Q: A leucine on a strand lies in the middle of the modelled binding site on the bacterial UPF0102 protein CAAU_1667. The binder is a nanobody, numbered sequentially rather than by an antibody scheme.

Target: MFNKKKLGYLGEEIASRYLINKGYLIIQKNFRTKFGEIDIIARDGRYLVFVEVKLRKSLNLGYPREAVDYYKQQRIRNLANLYLAKKRIKDAFIRFDVVEIMLDENENVKSIYLIQNAFE

Starting nanobody: EVQLVESGGGLVQPGRSLTLSCAASGFTSRISFMGWYRQAPGKQRELVAAIQDGFTYLADSVKGRFTISRDNAKNSIYLQMNSLRPEDTALYYCAAVLPLEMDLYWGQGTQVTVSS

Backbone model:
């Protein structure tokens, strides 16, 4: 039986493999604080990239791709600032990416979409 | 005293092969990423091949011609370069990173020149 934590871990592992295959350097997975979490922190060339992983199961209709909402974006920005402070990083090029993983009804990966620079 | 030592560079004719080696020493923990970058004159340094967590990356420009492998016992990586072309001419650098670190450790580089 899969719970939310196991599905989240699976999504992050799938996304990490995908990103490595795209030339990203994975720095850290599951940066957690009492204020929330960042799924993946990576380097893509000169960019320090904070990656949100979206795992979706319902794929039988042409459901519109949803952007990360404003409040989620702000939380991610705040968490990224905490990470920068914790690591004492002052001069970094920052980017926020989204990896959307679409599963079929059997929990097999149907597709993976990388959205670079998904928000600012 | 962290060190990355490259070897195997040289001058070769187009179509020939070379194997680059990089040996890592002085690291106090497991290396999470090892890779090969190259820099041609007047160009930016680019990632050519890498291994992280047992998964590999190859740049599109070298897919089908280069392979990367790792020998964990020797803490070493290898770049097998087949069907070399003049545009592969560059200074090749080994790079590594430790878990949860952002900064790359660099070797001094080994020159690969592909010329008639």
């Amino acid at each position: 039986m899969f719970n939310k934590k196991k599905l989240g871990y699976l999504g992050e592992e799938i996304a990490s493999r995908y990103l490595i295959n795209k030339g990203y350097l994975i720095i850290q997975k599951n940066f957690r604080t009492k204020f929330g979490e960042i799924d993946i922190i990576a380097r893509d060339g000169r960019y320090l990239v904070f990656v949100e992983v979206k795992l979706r199961k319902s794929l039988n209709l042409g459901y519109p791709r949803e952007a990360v909402d404003y409040y989620k974006q702000q939380r991610i920005r705040n968490l990224a600032n905490l990470y920068l402070a914790k690591k004492r990083i002052k001069d970094a090029f920052i980017r926020f990416d989204v990896v959307e993983i679409m599963l079929d009804e059997n929990e097999n990966v149907k597709s993976i979409y990388l959205i670079q620079n998904a928000f600012e | 005293e962290v060190q990355l030592v490259e070897s195997g560079g040289g001058l070769v004719q187009p179509g020939r092969s070379l194997t680059l080696s990089c040996a890592a020493s002085g690291f106090t923990s497991r290396i999470s990423f090892m890779g090969w970058y190259r820099q041609a004159p007047g160009k930016q340094r680019e990632l050519v091949a890498a291994i992280q967590d047992g998964f590999t990356y190859l740049a599109d420009s070298v897919k089908g011609r280069f392979t990367i492998s790792r020998d964990n016992a020797k803490n070493s990586i290898y770049l097998q370069m087949n069907s070399l072309r003049p545009e592969d001419t560059a200074l090749y650098y080994c790079a590594a990173v430790l878990p949860l670190e952002m900064d790359l450790y660099w070797g001094q580089g080994t020159q690969v020149t592909v010329s008639s």

How do they meet?

A: That leucine is the target's Leu25, touched by the binder's Phe33 and Val97. CDR2 covers a helix and loop on one side, while CDR3 follows the strand on the other. All structures and binding effects here are computed, not measured. Each variant is compared with the parent sequence, the best design so far.

Q: Up, down or flat: how does F33V/Q52L affect binding?

A: Sharply down, in the prediction. In the parent sequence, Phe33 of CDR1 rests on the target's Leu25, and Gln52 of CDR2 lies against Ile20 and Ile26, hydrogen-bonding to the Ile26 backbone. A leucine side chain cannot make that bond, but the variant has no reliable placement, and either substitution could be responsible.

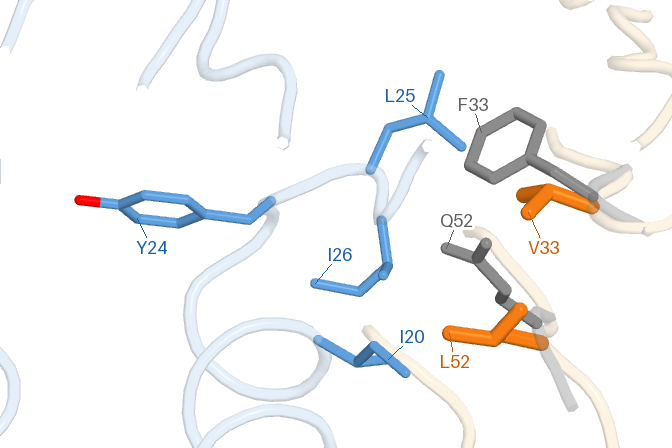
F33V/Q52L is overlaid on the parent pose, with old side chains gray, new ones orange, and target Ile20, Tyr24, Leu25 and Ile26 blue. Each close-up shows one of several predicted models, with close polar atoms joined by dashes; the text counts only contacts that most of the models share.

Q: What is the verdict on L100D/E101S?

A: Unfavourable; predicted binding falls steeply. Leu100 in CDR3 touches the target's Gln28 and bonds through its backbone to Lys87, while Glu101 only grazes Ile27. With both replaced, no convincing binding mode emerges, so the cause stays open.

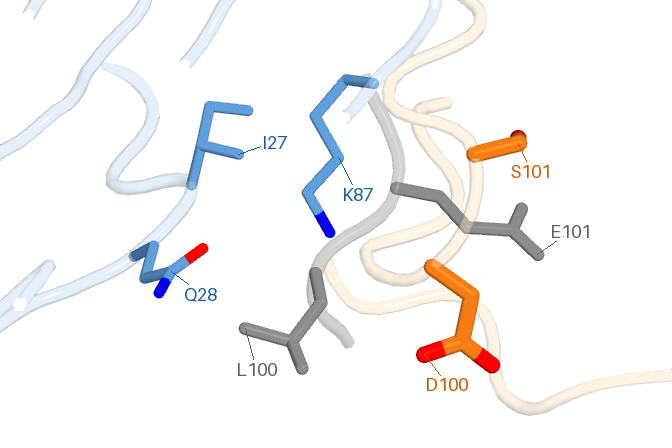
L100D/E101S is shown with target Ile27, Gln28 and Lys87.

Q: How does F55M fare against the parent sequence?

A: About equally, as modelled. Phenylalanine and methionine at this CDR2 position both lean on the target's helical Arg17, apparently doing the same job. Phe55 stays.

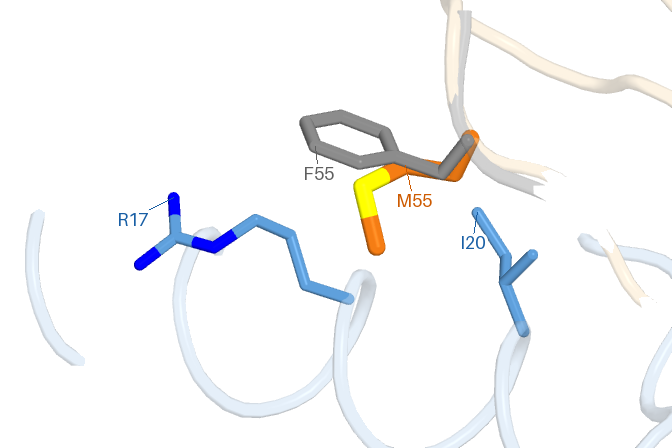
F55M is shown beside target Arg17 and Ile20.

Q: Does F33Q/F55Q weaken the interaction?

A: Yes, it is predicted to weaken it greatly. The rings that meet the target's Leu25 and Arg17 both become polar amides, and the binder's position becomes uncertain. Lost nonpolar packing at either spot is a plausible cause.

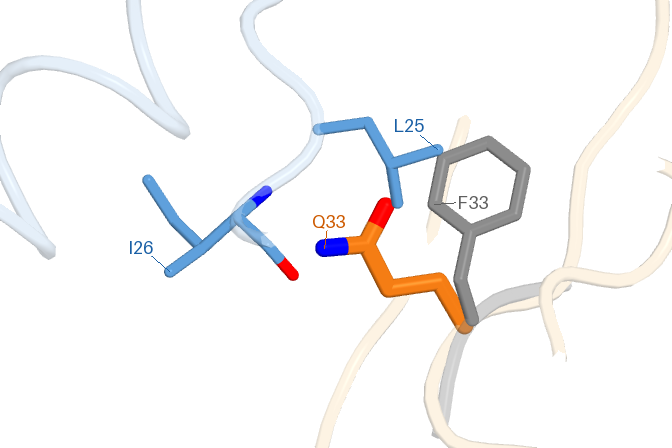
F33Q is overlaid on the parent pose near target Leu25 and Ile26.

Q: Would Q52V make the binder better?

A: Probably not; it looks far worse in the prediction, with no dependable docking. Valine is shorter and has no amide to bond with the target's Ile26 backbone. This single substitution suggests that hydrophobicity cannot replace glutamine's reach and hydrogen bond, even between two isoleucines.

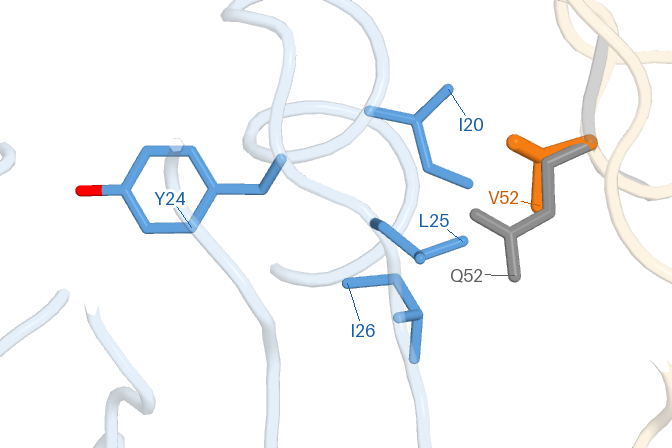
Q52V is overlaid on the parent pose near target Ile20, Tyr24, Leu25 and Ile26.

Q: Does Q52W/L100Y make the binder stickier?

A: No, it is expected to be much less sticky, and no clear arrangement emerges. Tryptophan replaces the amide that bonds to the target's Ile26 with a bulky ring. That may explain it, though the tyrosine introduced by the target's Gln28 cannot be judged separately here.

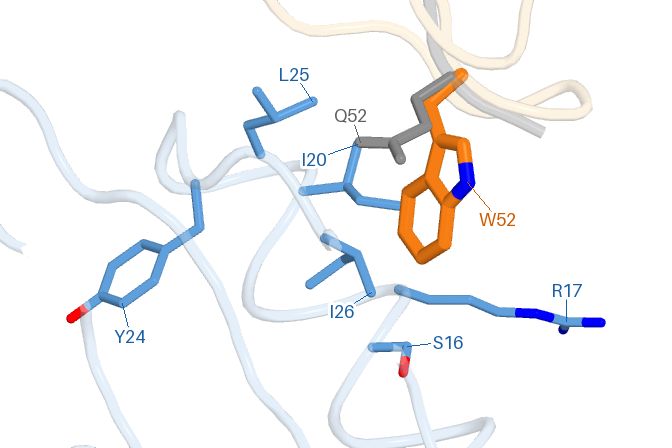
Q52W is overlaid on the parent pose near target residues including Arg17, Ile20 and Ile26.

Q: Is binding up, down or flat with Y57T?

A: Far down, as computed. Tyr57 in CDR2 covers the target's Lys22 and Gly23, where the helix turns into a loop. The variant cannot be placed reliably. Glycine leaves backbone exposed for a broad ring to lie on, and threonine is probably too small to cover it.

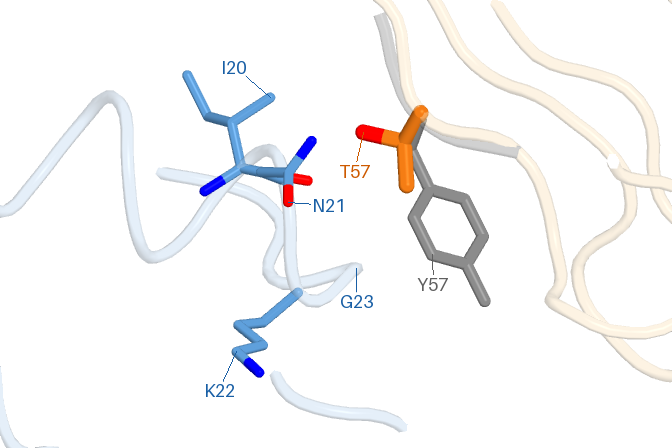
Y57T is overlaid on the parent pose near target Ile20, Asn21, Lys22 and Gly23.

Q: What verdict would you give F55V?

A: Favourable; predicted binding rises greatly. Phenylalanine meets only the target's Arg17, whereas valine meets Arg17, Ile20 and Asn21. Backbone hydrogen bonds also appear from the binder's Asp53 to Arg17 and from its Thr56 to Asn21. The compact side chain seems to let CDR2 settle against the helix. This becomes the parent sequence.

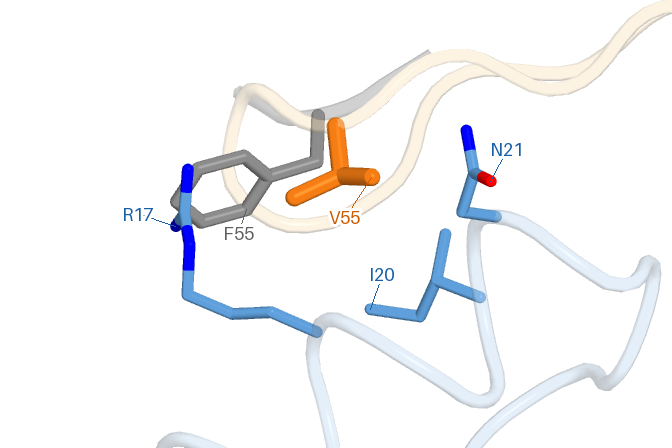
F55V is shown with target Arg17, Ile20 and Asn21.

Q: How does V55Q/T56Q fare?

A: Much worse, by prediction. Gln55 still touches the target's Arg17 and Ile20 but loses Asn21, which Gln56 merely brushes. The backbone bonds from binder positions 53 and 56 both disappear, perhaps because longer side chains hold the loop off the helix.

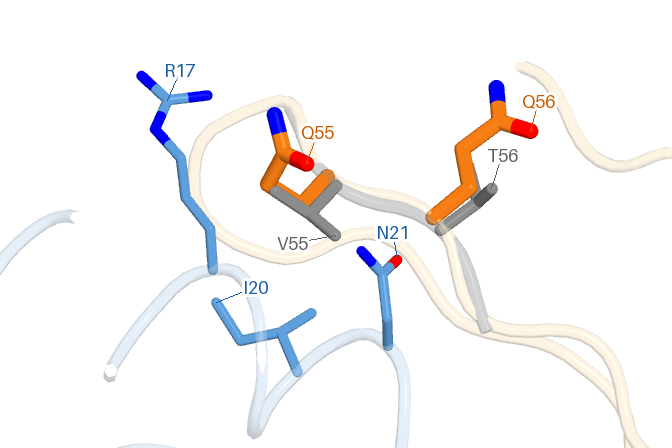
V55Q/T56Q is shown with target Arg17, Ile20 and Asn21.

Q: Does F33A/M102V weaken the interaction?

A: No, the modelled interaction tightens. Ala33 hardly reaches the target's Leu25, so that ring is dispensable here. In CDR3, Val102 keeps methionine's contacts with the target's Ile27 and Ile89 and its backbone bond to Arg43, while trading Leu48 for Tyr83. Valine may fit this hydrophobic patch better, but neither substitution can be credited alone. Both carry forward.

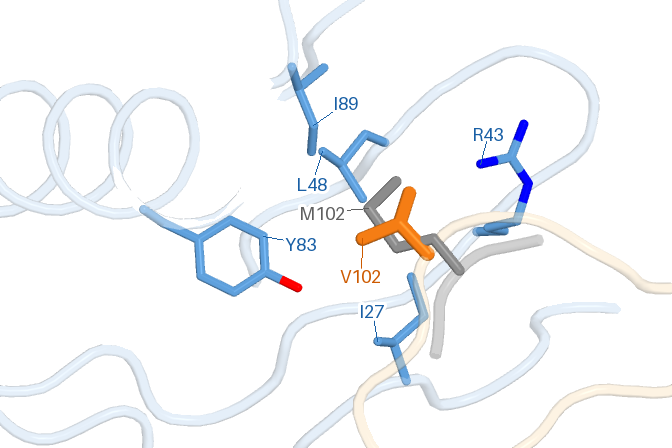
M102V is shown among target Ile27, Arg43, Leu48, Tyr83 and Ile89.

Q: Would T56S/Y57R improve the binder?

A: Probably not; predicted binding looks far worse, with no trustworthy pose. Thr56 bonds to the target's Asn21 through its backbone, which serine could also do. Suspicion therefore falls on replacing the ring over Asn21, Lys22 and Gly23 with a flexible positive side chain beside a lysine, though that effect is not isolated.

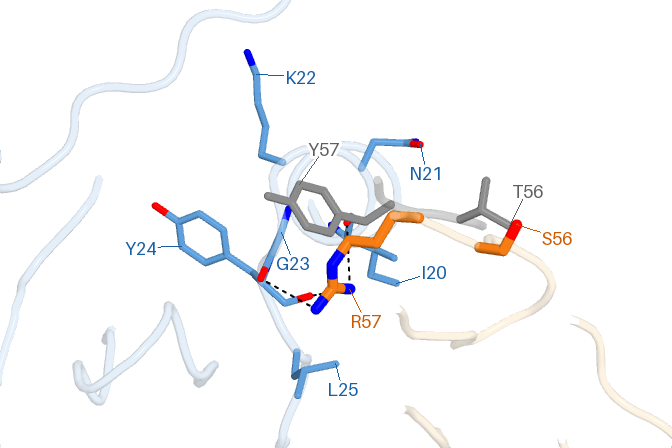
T56S/Y57R is shown with the target stretch from Ile20 to Leu25.

Q: Does V97M/L100Y make it stickier?

A: Yes, stickier in the prediction. Val97 in CDR3 touches only the target's Leu25, while methionine stretches across Leu25, Ile26 and Ile27. Tyr100 repeats leucine's interactions: packing against Gln28, a backbone-to-backbone bond with Ile27 and a backbone bond to Lys87. Wider hydrophobic coverage may explain the gain, although the substitutions come together. Both join the parent sequence.

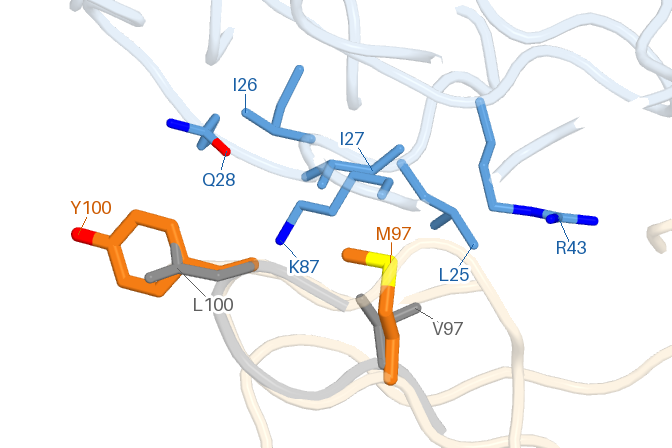
V97M/L100Y is shown with target Leu25 through Gln28, Arg43 and Lys87.

Q: Up, down or flat for M97R?

A: Steeply down, as modelled. Arginine retains the target's Leu25 and Ile27 but loses Ile26, and the binder's Leu104 loses contact with the target's Arg43. A positive charge probably sits poorly on this hydrophobic strand, near another arginine.

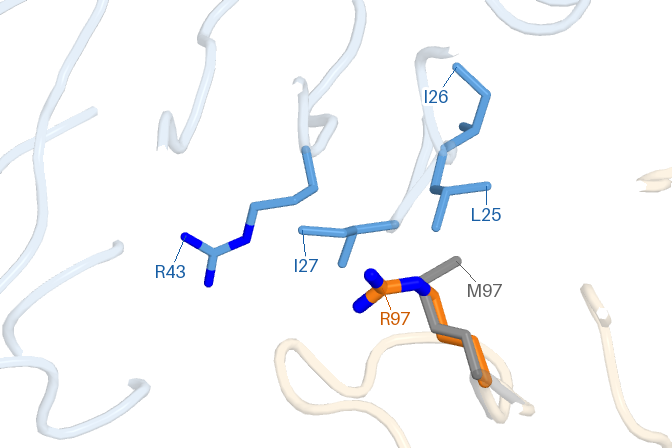
M97R is shown with target Leu25, Ile26, Ile27 and Arg43.

Q: What is the verdict on S32G/Y100G?

A: Neutral; computed binding is flat. Position 32 in CDR1 has no lasting target contact either way. Gly100 gives up the target's Gln28 but keeps the bonds to Ile27 and Lys87, suggesting that this position works mainly through its backbone. The parent sequence stands.

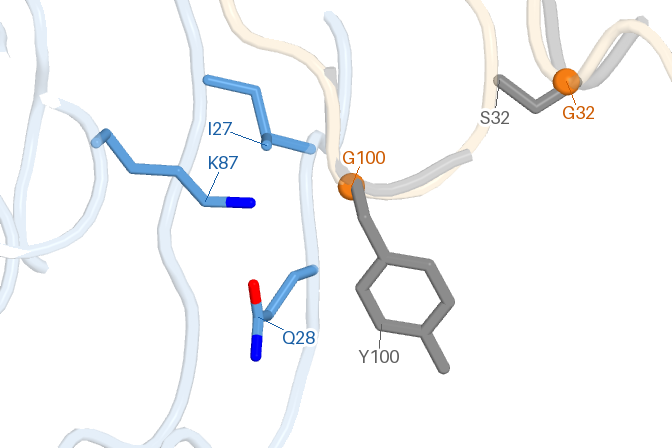
S32G/Y100G is shown with target Ile27, Gln28 and Lys87.

Q: How does T56V compare?

A: It is predicted to fare about equally. The backbone bond to the target's Asn21 survives with the similarly shaped valine, so the hydroxyl seems unnecessary. Thr56 stays.

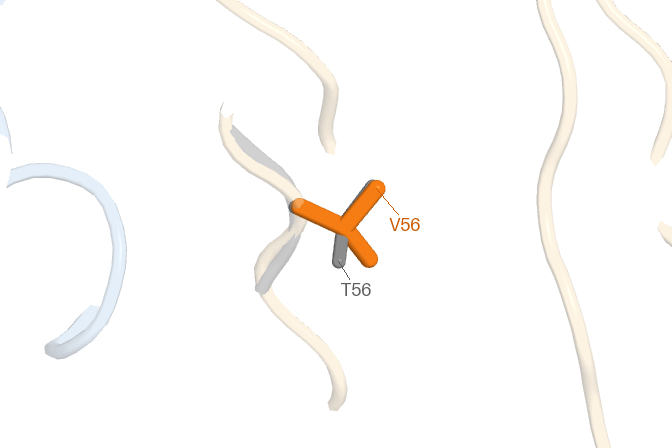
T56V is shown with no target residue close enough to draw.

Q: Does V55T/Y100P weaken the interaction?

A: Yes, the predicted interaction weakens. The more polar Thr55 keeps the target's Ile20 and Asn21 but loses Arg17. Pro100 keeps the bond to Lys87 but loses Gln28 and the backbone pairing with Ile27, consistent with proline having no amide hydrogen to donate. Either substitution could contribute, and neither is kept.

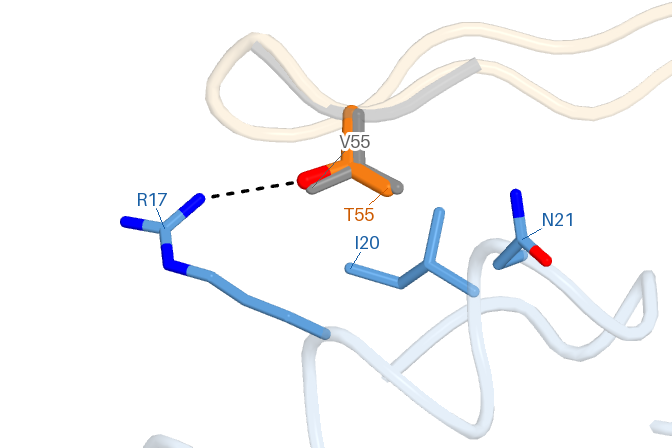
V55T is shown with target Arg17, Ile20 and Asn21.

Q: Which design is best overall?

A: The one carrying F33A/F55V/V97M/L100Y/M102V. It is predicted to bind far better than the start, with a confidently modelled interface.

Its sequence: EVQLVESGGGLVQPGRSLTLSCAASGFTSRISAMGWYRQAPGKQRELVAAIQDGVTYLADSVKGRFTISRDNAKNSIYLQMNSLRPEDTALYYCAAMLPYEVDLYWGQGTQVTVSS

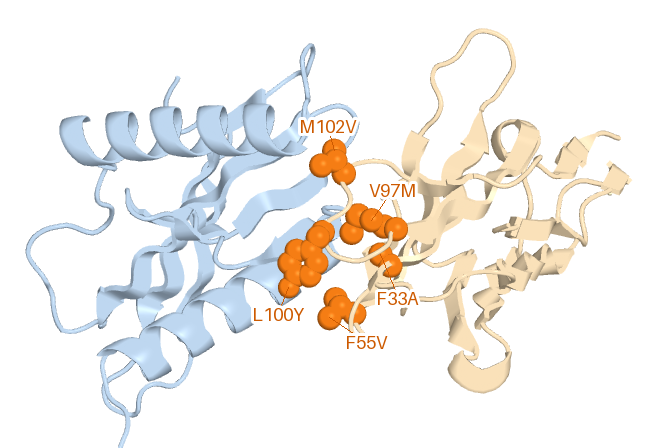
The whole final complex shows the target in pale blue, the binder in pale orange, and side chains that differ from the start as orange spheres.

Q: What does this target want from a binder?

A: In CDR2, the predictions favour Gln52 bonding to the target's Ile26 backbone, a compact nonpolar Val55 against the helix, and the Tyr57 ring over Lys22 and Gly23. In CDR3, they favour hydrophobic side chains: Met97 along the target's Leu25 to Ile27, and Val102 among Ile27, Tyr83 and Ile89, each supported as part of a paired substitution.

Binder positions 56 and 100 appear to contribute mostly backbone hydrogen bonds and allow some variety, while position 33 can be small, at least alongside Val102. The predictions argue against valine at 52, threonine at 57 and arginine at 97. With less certainty, since these come in pairs, they also disfavour other hydrophobic residues at 52, polar residues at 55, arginine at 57, and aspartate or proline at 100.